Student: How can a nanobody grip a surface where greasy side chains lie among acidic ones? The target is a ParB N-terminal domain-containing protein from Escherichia coli.

Target sequence: MFRRKKVELETTVHPLNPRNQEALSVNAVRDILKDIEARGVDTEGVAVKRNGVYLLIEGSRRRFCCIQSAKELPLWVLPDDVNADDINSIISATQTSRRFFIS

Starting nanobody, numbered sequentially along the chain: EVQLVESGGGLVQTGGSLRLSCTASGSISSFLIMGWYRQVPGTQYELVAGILRTGSTYYEDSVKGRFTISRDNAKNTLYLQMNSLKPEDTGMYYCAGWNPSTPRSSWGQGTQVTVSS

In silico complex, binder last:
């Protein structure tokens, strides 16, 4: 399910997200922030909805950038009954992809 | 960019069946998540069914037991078998896929499904 959400009020980082405790600064995400300010957010995050809040499985850096730039974050929202094994599978595949990115 | 093209929509009576196909210009095995979405104009997109690269499938409650998502990697095709169709199933059906390696999801142009009373 594709949705655009106001980040500060409607999202947080999922406990299973390996970046759950990542400390972020503007310098750490400067290139992402620059792209978002110029063109908006093109890359979707991945989330599950719990108790009215979208828990980010993927896109925590983009969430931070959207807060800084007052932009909405587009999300792939997983089914409400998604199990933890499938969440971990998505996380694992996402981490492997990011390790192979060349900017 | 992988392009997705839906087919198989049409007009069908209540209780009837349709099979939607979504053919990709590239390998569908590259998508981590694929799914079928539907929309009635003026409403939000609704996930109908999803399939992960692992083979796990997920369905909206209103279609469970009636719809089956599947894919054939050799044919680069995602399917939605829709049985026991109801008027509330009427809408534009979209095939979509997401790969964490690309900056945005791929979406088809949609195929219309209309279920008459």
């Amino acid at each position: 399910m594709f949705r655009r959400k106001k980040v500060e009020l409607e999202t947080t980082v999922h406990p299973l997200n390996p970046r759950n405790q990542e400390a972020l600064s503007v310098n750490a995400v400067r290139d992402i922030l620059k792209d978002i300010e110029a063109r908006g957010v093109d890359t979707e995050g991945v989330a599950v909805k719990r108790n009215g809040v979208y828990l980010l499985i993927e896109g925590s850096r983009r969430r931070f950038c959207c807060i800084q730039s007052a932009k909405e974050l587009p999300l792939w929202v997983l089914p409400d009954d998604v199990n933890a094994d499938d969440i971990n599978s998505i996380i694992s595949a996402t981490q492997t992809s990011r390790r192979f990115f060349i900017s | 960019e992988v392009q997705l093209v839906e087919s198989g929509g049409g007009l069908v009576q209540t209780g009837g069946s349709l099979r939607l196909s979504c053919t990709a210009s590239g390998s569908i095995s590259s998508f981590l998540i694929m799914g079928w979405y539907r929309q009635v104009p003026g409403t939000q997109y609704e996930l109908v069914a999803g399939i992960l690269r692992t083979g796990s499938t997920y369905y909206e409650d209103s279609v469970k037991g009636r719809f089956t998502i599947s894919r054939d990697n050799a044919k680069n095709t995602l399917y939605l078998q829709m049985n026991s169709l109801k008027p509330e199933d009427t809408g534009m059906y979209y095939c979509a896929g997401w790969n964490p390696s690309t900056p945005r999801s791929s979406w088809g142009q949609g195929t219309q499904v209309t279920v008459s009373s």

Tutor: It has to cover exposed hydrocarbon while leaving the acids water or polar partners. At the start, its CDR3 lies over the target's Trp76 and Glu44, while CDR2 meets the target's Asp86. All structures and outcomes here are computed predictions, not measurements.

Student: What does Leu32→Ile do in CDR1?

Tutor: The predicted effect is neutral. Both isomers rest against the target's helical Ile90 and Ala93, so branching seems to matter little.

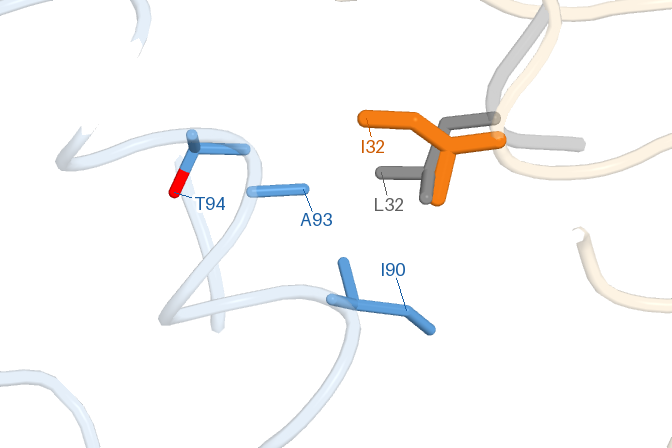
Leu32→Ile near target Ile90, Ala93 and Thr94, with the old side chain gray, the new one orange and target residues blue. Only one of the repeated predictions is pictured each time, with dashes for its possible hydrogen bonds; the discussion ignores those that don't recur across predictions.

Student: And Ser101→Arg, in CDR3?

Tutor: Predicted binding stays about level. Serine hydrogen-bonds to the target's Ser97, whereas arginine leans on that residue and neighboring Phe100, perhaps an even trade.

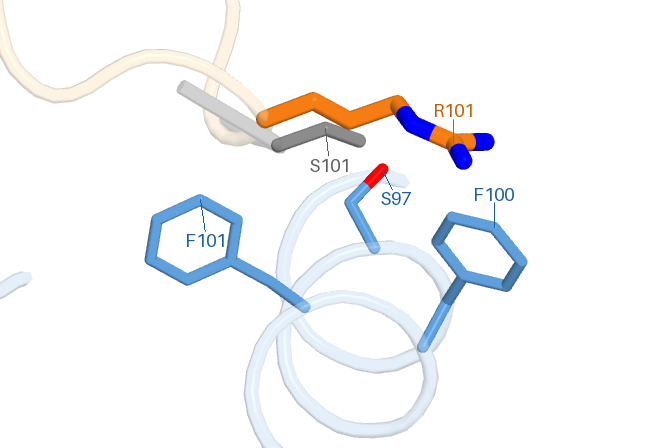
Ser101→Arg with target Ser97, Phe100 and Phe101.

Student: What about Ser105→Leu, further along that loop?

Tutor: The modelled interaction gets weaker. Serine touches the target's Trp76 and hydrogen-bonds to its Glu44 through both backbone and side chain. Leucine has no hydroxyl to offer, but this design's placement is too uncertain to read contacts from.

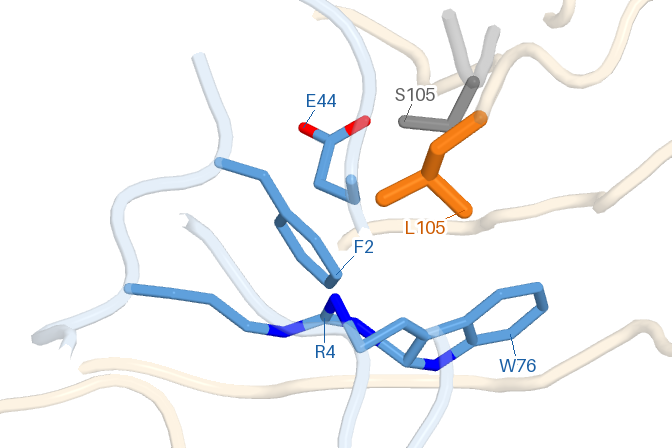
Ser105→Leu with target Phe2, Arg4, Glu44 and Trp76.

Student: How does Ile33→Val + Pro103→His fare, spanning CDR1 and CDR3?

Tutor: It is predicted to bind about as well as the start. Both original residues only graze the target. Valine meets its Trp76, while histidine contacts its Thr43, hydrogen-bonds to its Glu58 and pairs backbones with its Glu44. The new contacts bring no net gain, and the edits could mask each other.

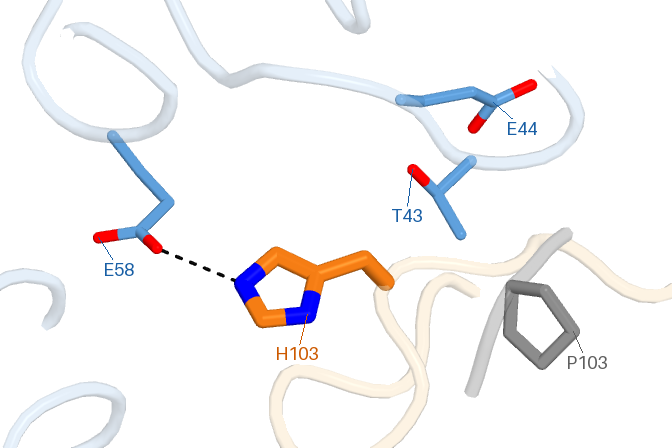
Pro103→His with target Thr43, Glu44 and Glu58, the old binder laid onto the new pose.

Student: And Ile33→Trp + Leu52→Asn, in CDR1 and CDR2?

Tutor: The predicted effect is negative, and no reliable binding geometry emerges. Tryptophan may crowd the patch around the target's Trp76, or asparagine may poorly replace leucine against its Asp86. Neither edit can be singled out.

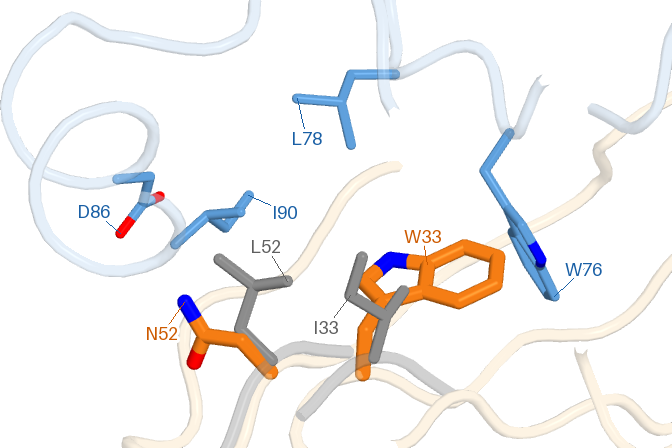
Ile33→Trp + Leu52→Asn with target Trp76, Leu78, Asp86 and Ile90, the variant laid onto the earlier pose.

Student: What happens with Pro103→Gly alone?

Tutor: This design is predicted to bind better and becomes the current lead. Proline, which lacks a backbone NH, only skims the target's Asp42 to Glu44 loop. Glycine forms a backbone-to-backbone hydrogen bond with that Glu44. Histidine did too, so flexibility may also contribute.

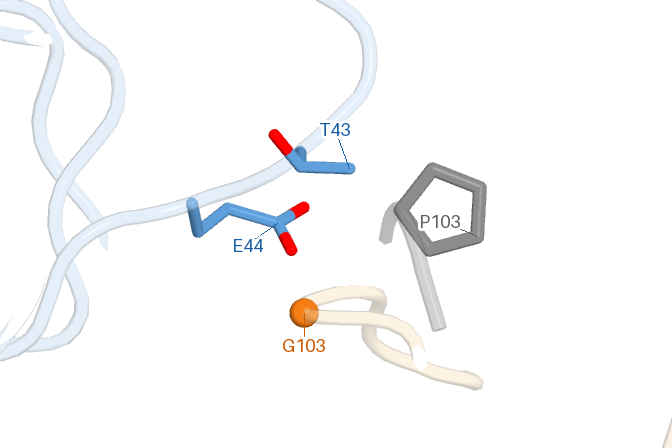
Pro103→Gly with target Thr43 and Glu44, the old binder laid onto the new pose.

Student: Does Ser101→Ala change that lead?

Tutor: Hardly, in the prediction. The hydrogen bond to the target's Ser97 gives way to contact with its Phe101. As with arginine, that bond appears dispensable.

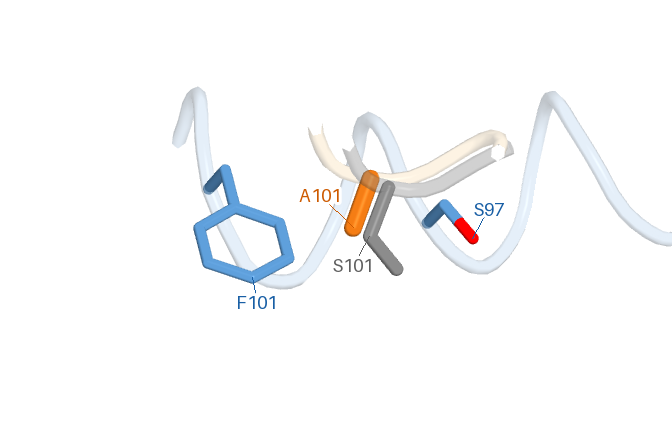
Ser101→Ala with target Ser97 and Phe101.

Student: What about Ser105→Arg?

Tutor: It is predicted to bind worse. Arginine forms a salt bridge with the target's Glu44 and touches its Phe2 and Trp76, but serine's hydrogen bonds are gone. Opposite charge apparently cannot replace that close fit.

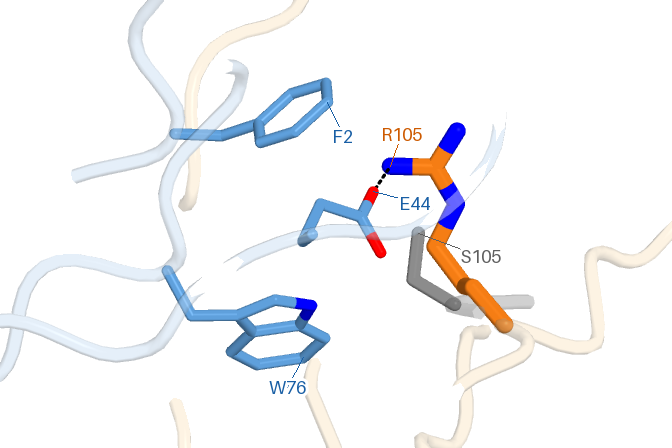
Ser105→Arg with target Phe2, Glu44 and Trp76.

Student: How about Ile33→Met + Pro100→Val, in CDR1 and CDR3?

Tutor: The modelled interaction gets stronger, and both edits enter the current lead. In the previous lead, isoleucine contacts only the target's Trp76; methionine also reaches its Val46, Leu78 and Ile90. Valine keeps proline's contact with the target's Thr94 and adds Ala93. Either edit could be responsible.

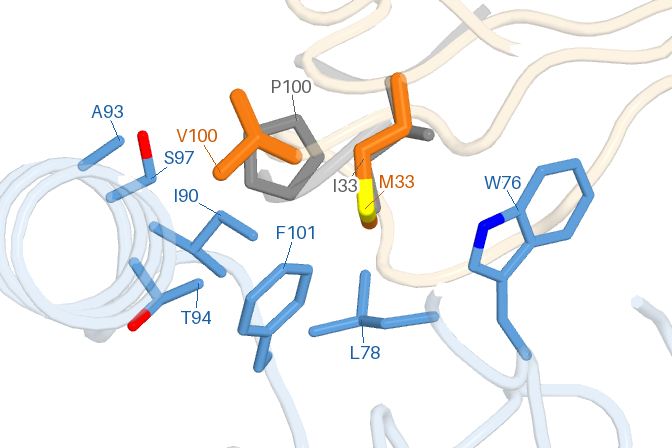
Ile33→Met + Pro100→Val with target Trp76, Leu78, Ile90, Ala93 and Thr94.

Student: What if Met33→Ile reverses one of them?

Tutor: The predicted effect is negative. Isoleucine holds the target's Val46 and Trp76 but misses its Leu78 and Ile90. This isolates a contribution from methionine, whose long, flexible chain probably fits the hydrophobic patch better.

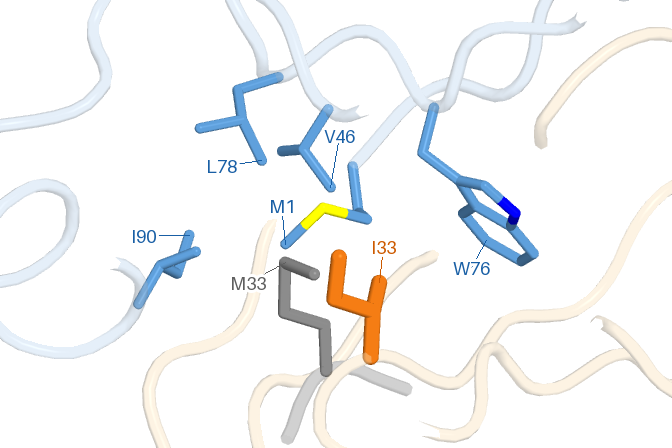
Met33→Ile with target Val46, Trp76, Leu78 and Ile90.

Student: And Gly103→Arg?

Tutor: Predicted binding improves, making this the current lead. Arginine keeps glycine's backbone bond to the target's Glu44. Its side chain lies against the target's Thr43 and Phe101, forms a salt bridge with Glu58, and hydrogen-bonds to Ser97 and the Thr94 backbone. These gains seem to outweigh the like charge of the target's nearby Arg98.

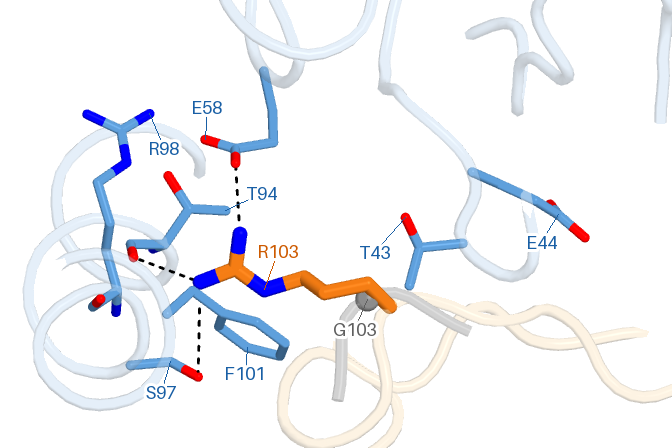
Gly103→Arg with target Thr43, Glu44, Glu58, Thr94, Ser97, Arg98 and Phe101.

Student: What does Gly97→Leu do, near the beginning of CDR3?

Tutor: The modelled interaction gets weaker. Both residues merely brush the target's Trp76, while the binder's Trp107 loses contact with that ring. The extra bulk may disturb the loop, though the contacts don't settle the cause.

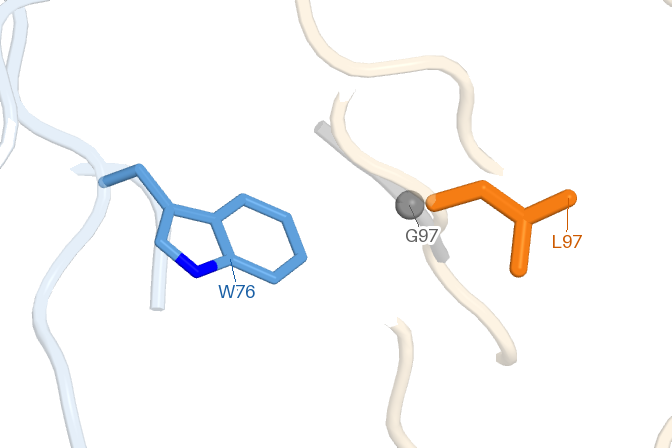
Gly97→Leu with target Trp76.

Student: And Ser105→Met?

Tutor: It is predicted to bind far worse. Methionine retains the backbone bond to the target's Glu44 and contact with its Trp76, but loses the side-chain hydrogen bond. The binder's Leu32 and Leu47 also lose contacts, suggesting a wider shift.

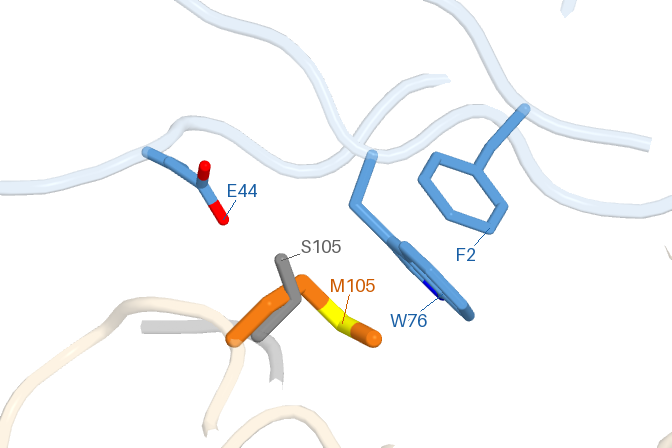
Ser105→Met with target Phe2, Glu44 and Trp76.

Student: How does Met33→Ile fare with Arg103 in place?

Tutor: The predicted effect is again negative. Isoleucine falls short of the target's Leu78, and the binder's Trp107 leaves the target's Trp76, as in the earlier reversal. Methionine's advantage holds in both settings.

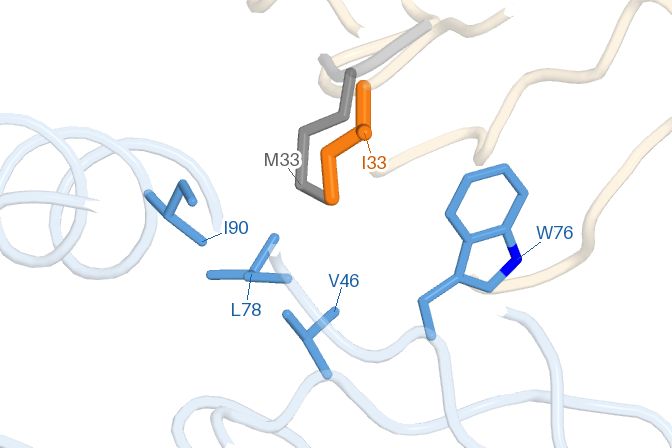
Met33→Ile with target Val46, Trp76, Leu78 and Ile90.

Student: What about Arg103→Tyr?

Tutor: The modelled interaction is essentially unchanged, so arginine stays. Tyrosine preserves the hydrogen bonds to the backbones of the target's Glu44 and Thr94, and rests against its Thr43 and Glu58. Losing the salt bridge, along with any repulsion from the target's Arg98, costs little, so positive charge seems optional.

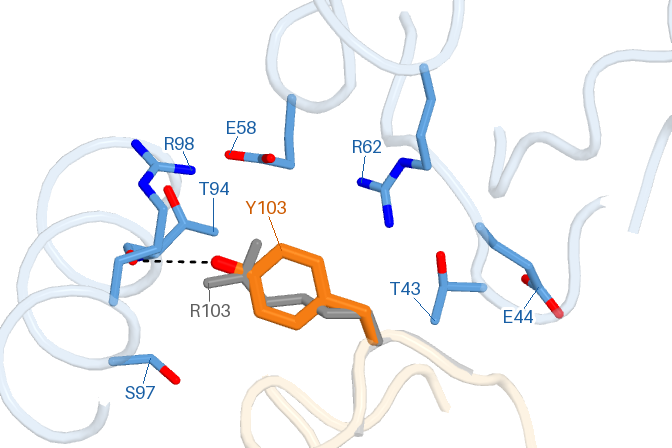
Arg103→Tyr with target Thr43, Glu44, Glu58, Thr94, Ser97 and Arg98.

Student: And Ser105→Gln?

Tutor: This design is predicted to bind worse. Glutamine touches the target's Phe2 and Trp76 and keeps the backbone bond to its Glu44, but not serine's side-chain bond. It may be too long to position its polar group there.

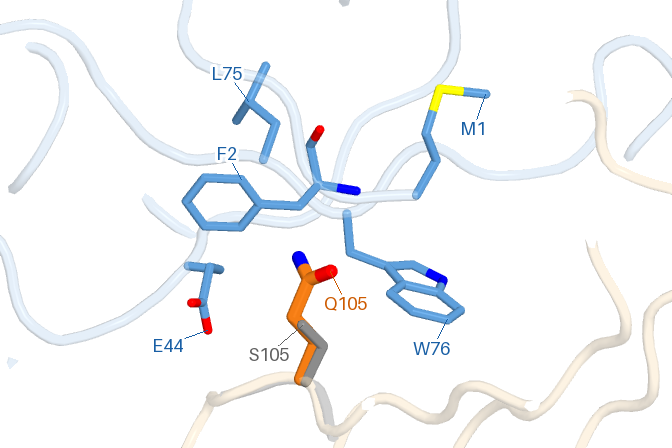
Ser105→Gln with target Phe2, Glu44 and Trp76.

Student: Which design comes out best overall?

Tutor: The one carrying Ile33→Met + Pro100→Val + Pro103→Arg. It is predicted to bind far better than the start, with moderate confidence in the modelled interface.

Its sequence: EVQLVESGGGLVQTGGSLRLSCTASGSISSFLMMGWYRQVPGTQYELVAGILRTGSTYYEDSVKGRFTISRDNAKNTLYLQMNSLKPEDTGMYYCAGWNVSTRRSSWGQGTQVTVSS

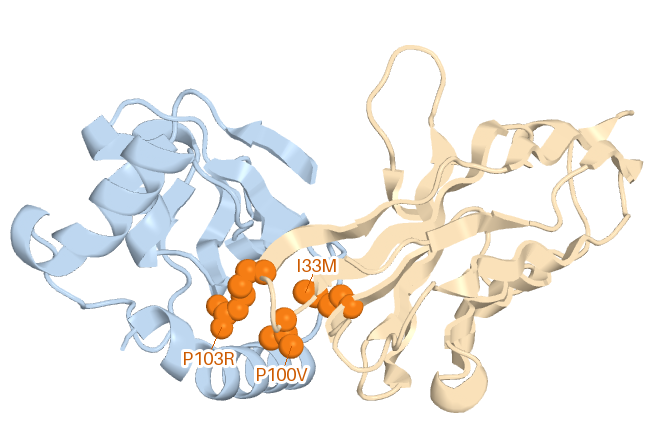
The final complex, target pale blue and binder pale orange, with side chains that differ from the start as orange spheres.

Student: So what does this target want from a binder?

Tutor: The predictions favor flexible hydrophobic reach from binder position 33, with methionine covering the target's Val46, Trp76 and Leu78. The binder's Trp98 and Trp107 also meet that tryptophan, while its Ser56 and Tyr58 hydrogen-bond to the target's Asp86, though none of those residues was varied.

At the target's Glu44, they favor backbone pairing from binder position 103, plus a long side chain with a polar tip, arginine or tyrosine, reaching the target's Glu58 and Thr94. Binder position 105 does best with serine's small hydroxyl. Positions 32 and 101 tolerate the edits tried, and Val100's own contribution is unresolved.

The predictions argue against larger residues at 105, leucine at 97, returning to isoleucine at 33 or proline at 103, and combining Trp33 with Asn52.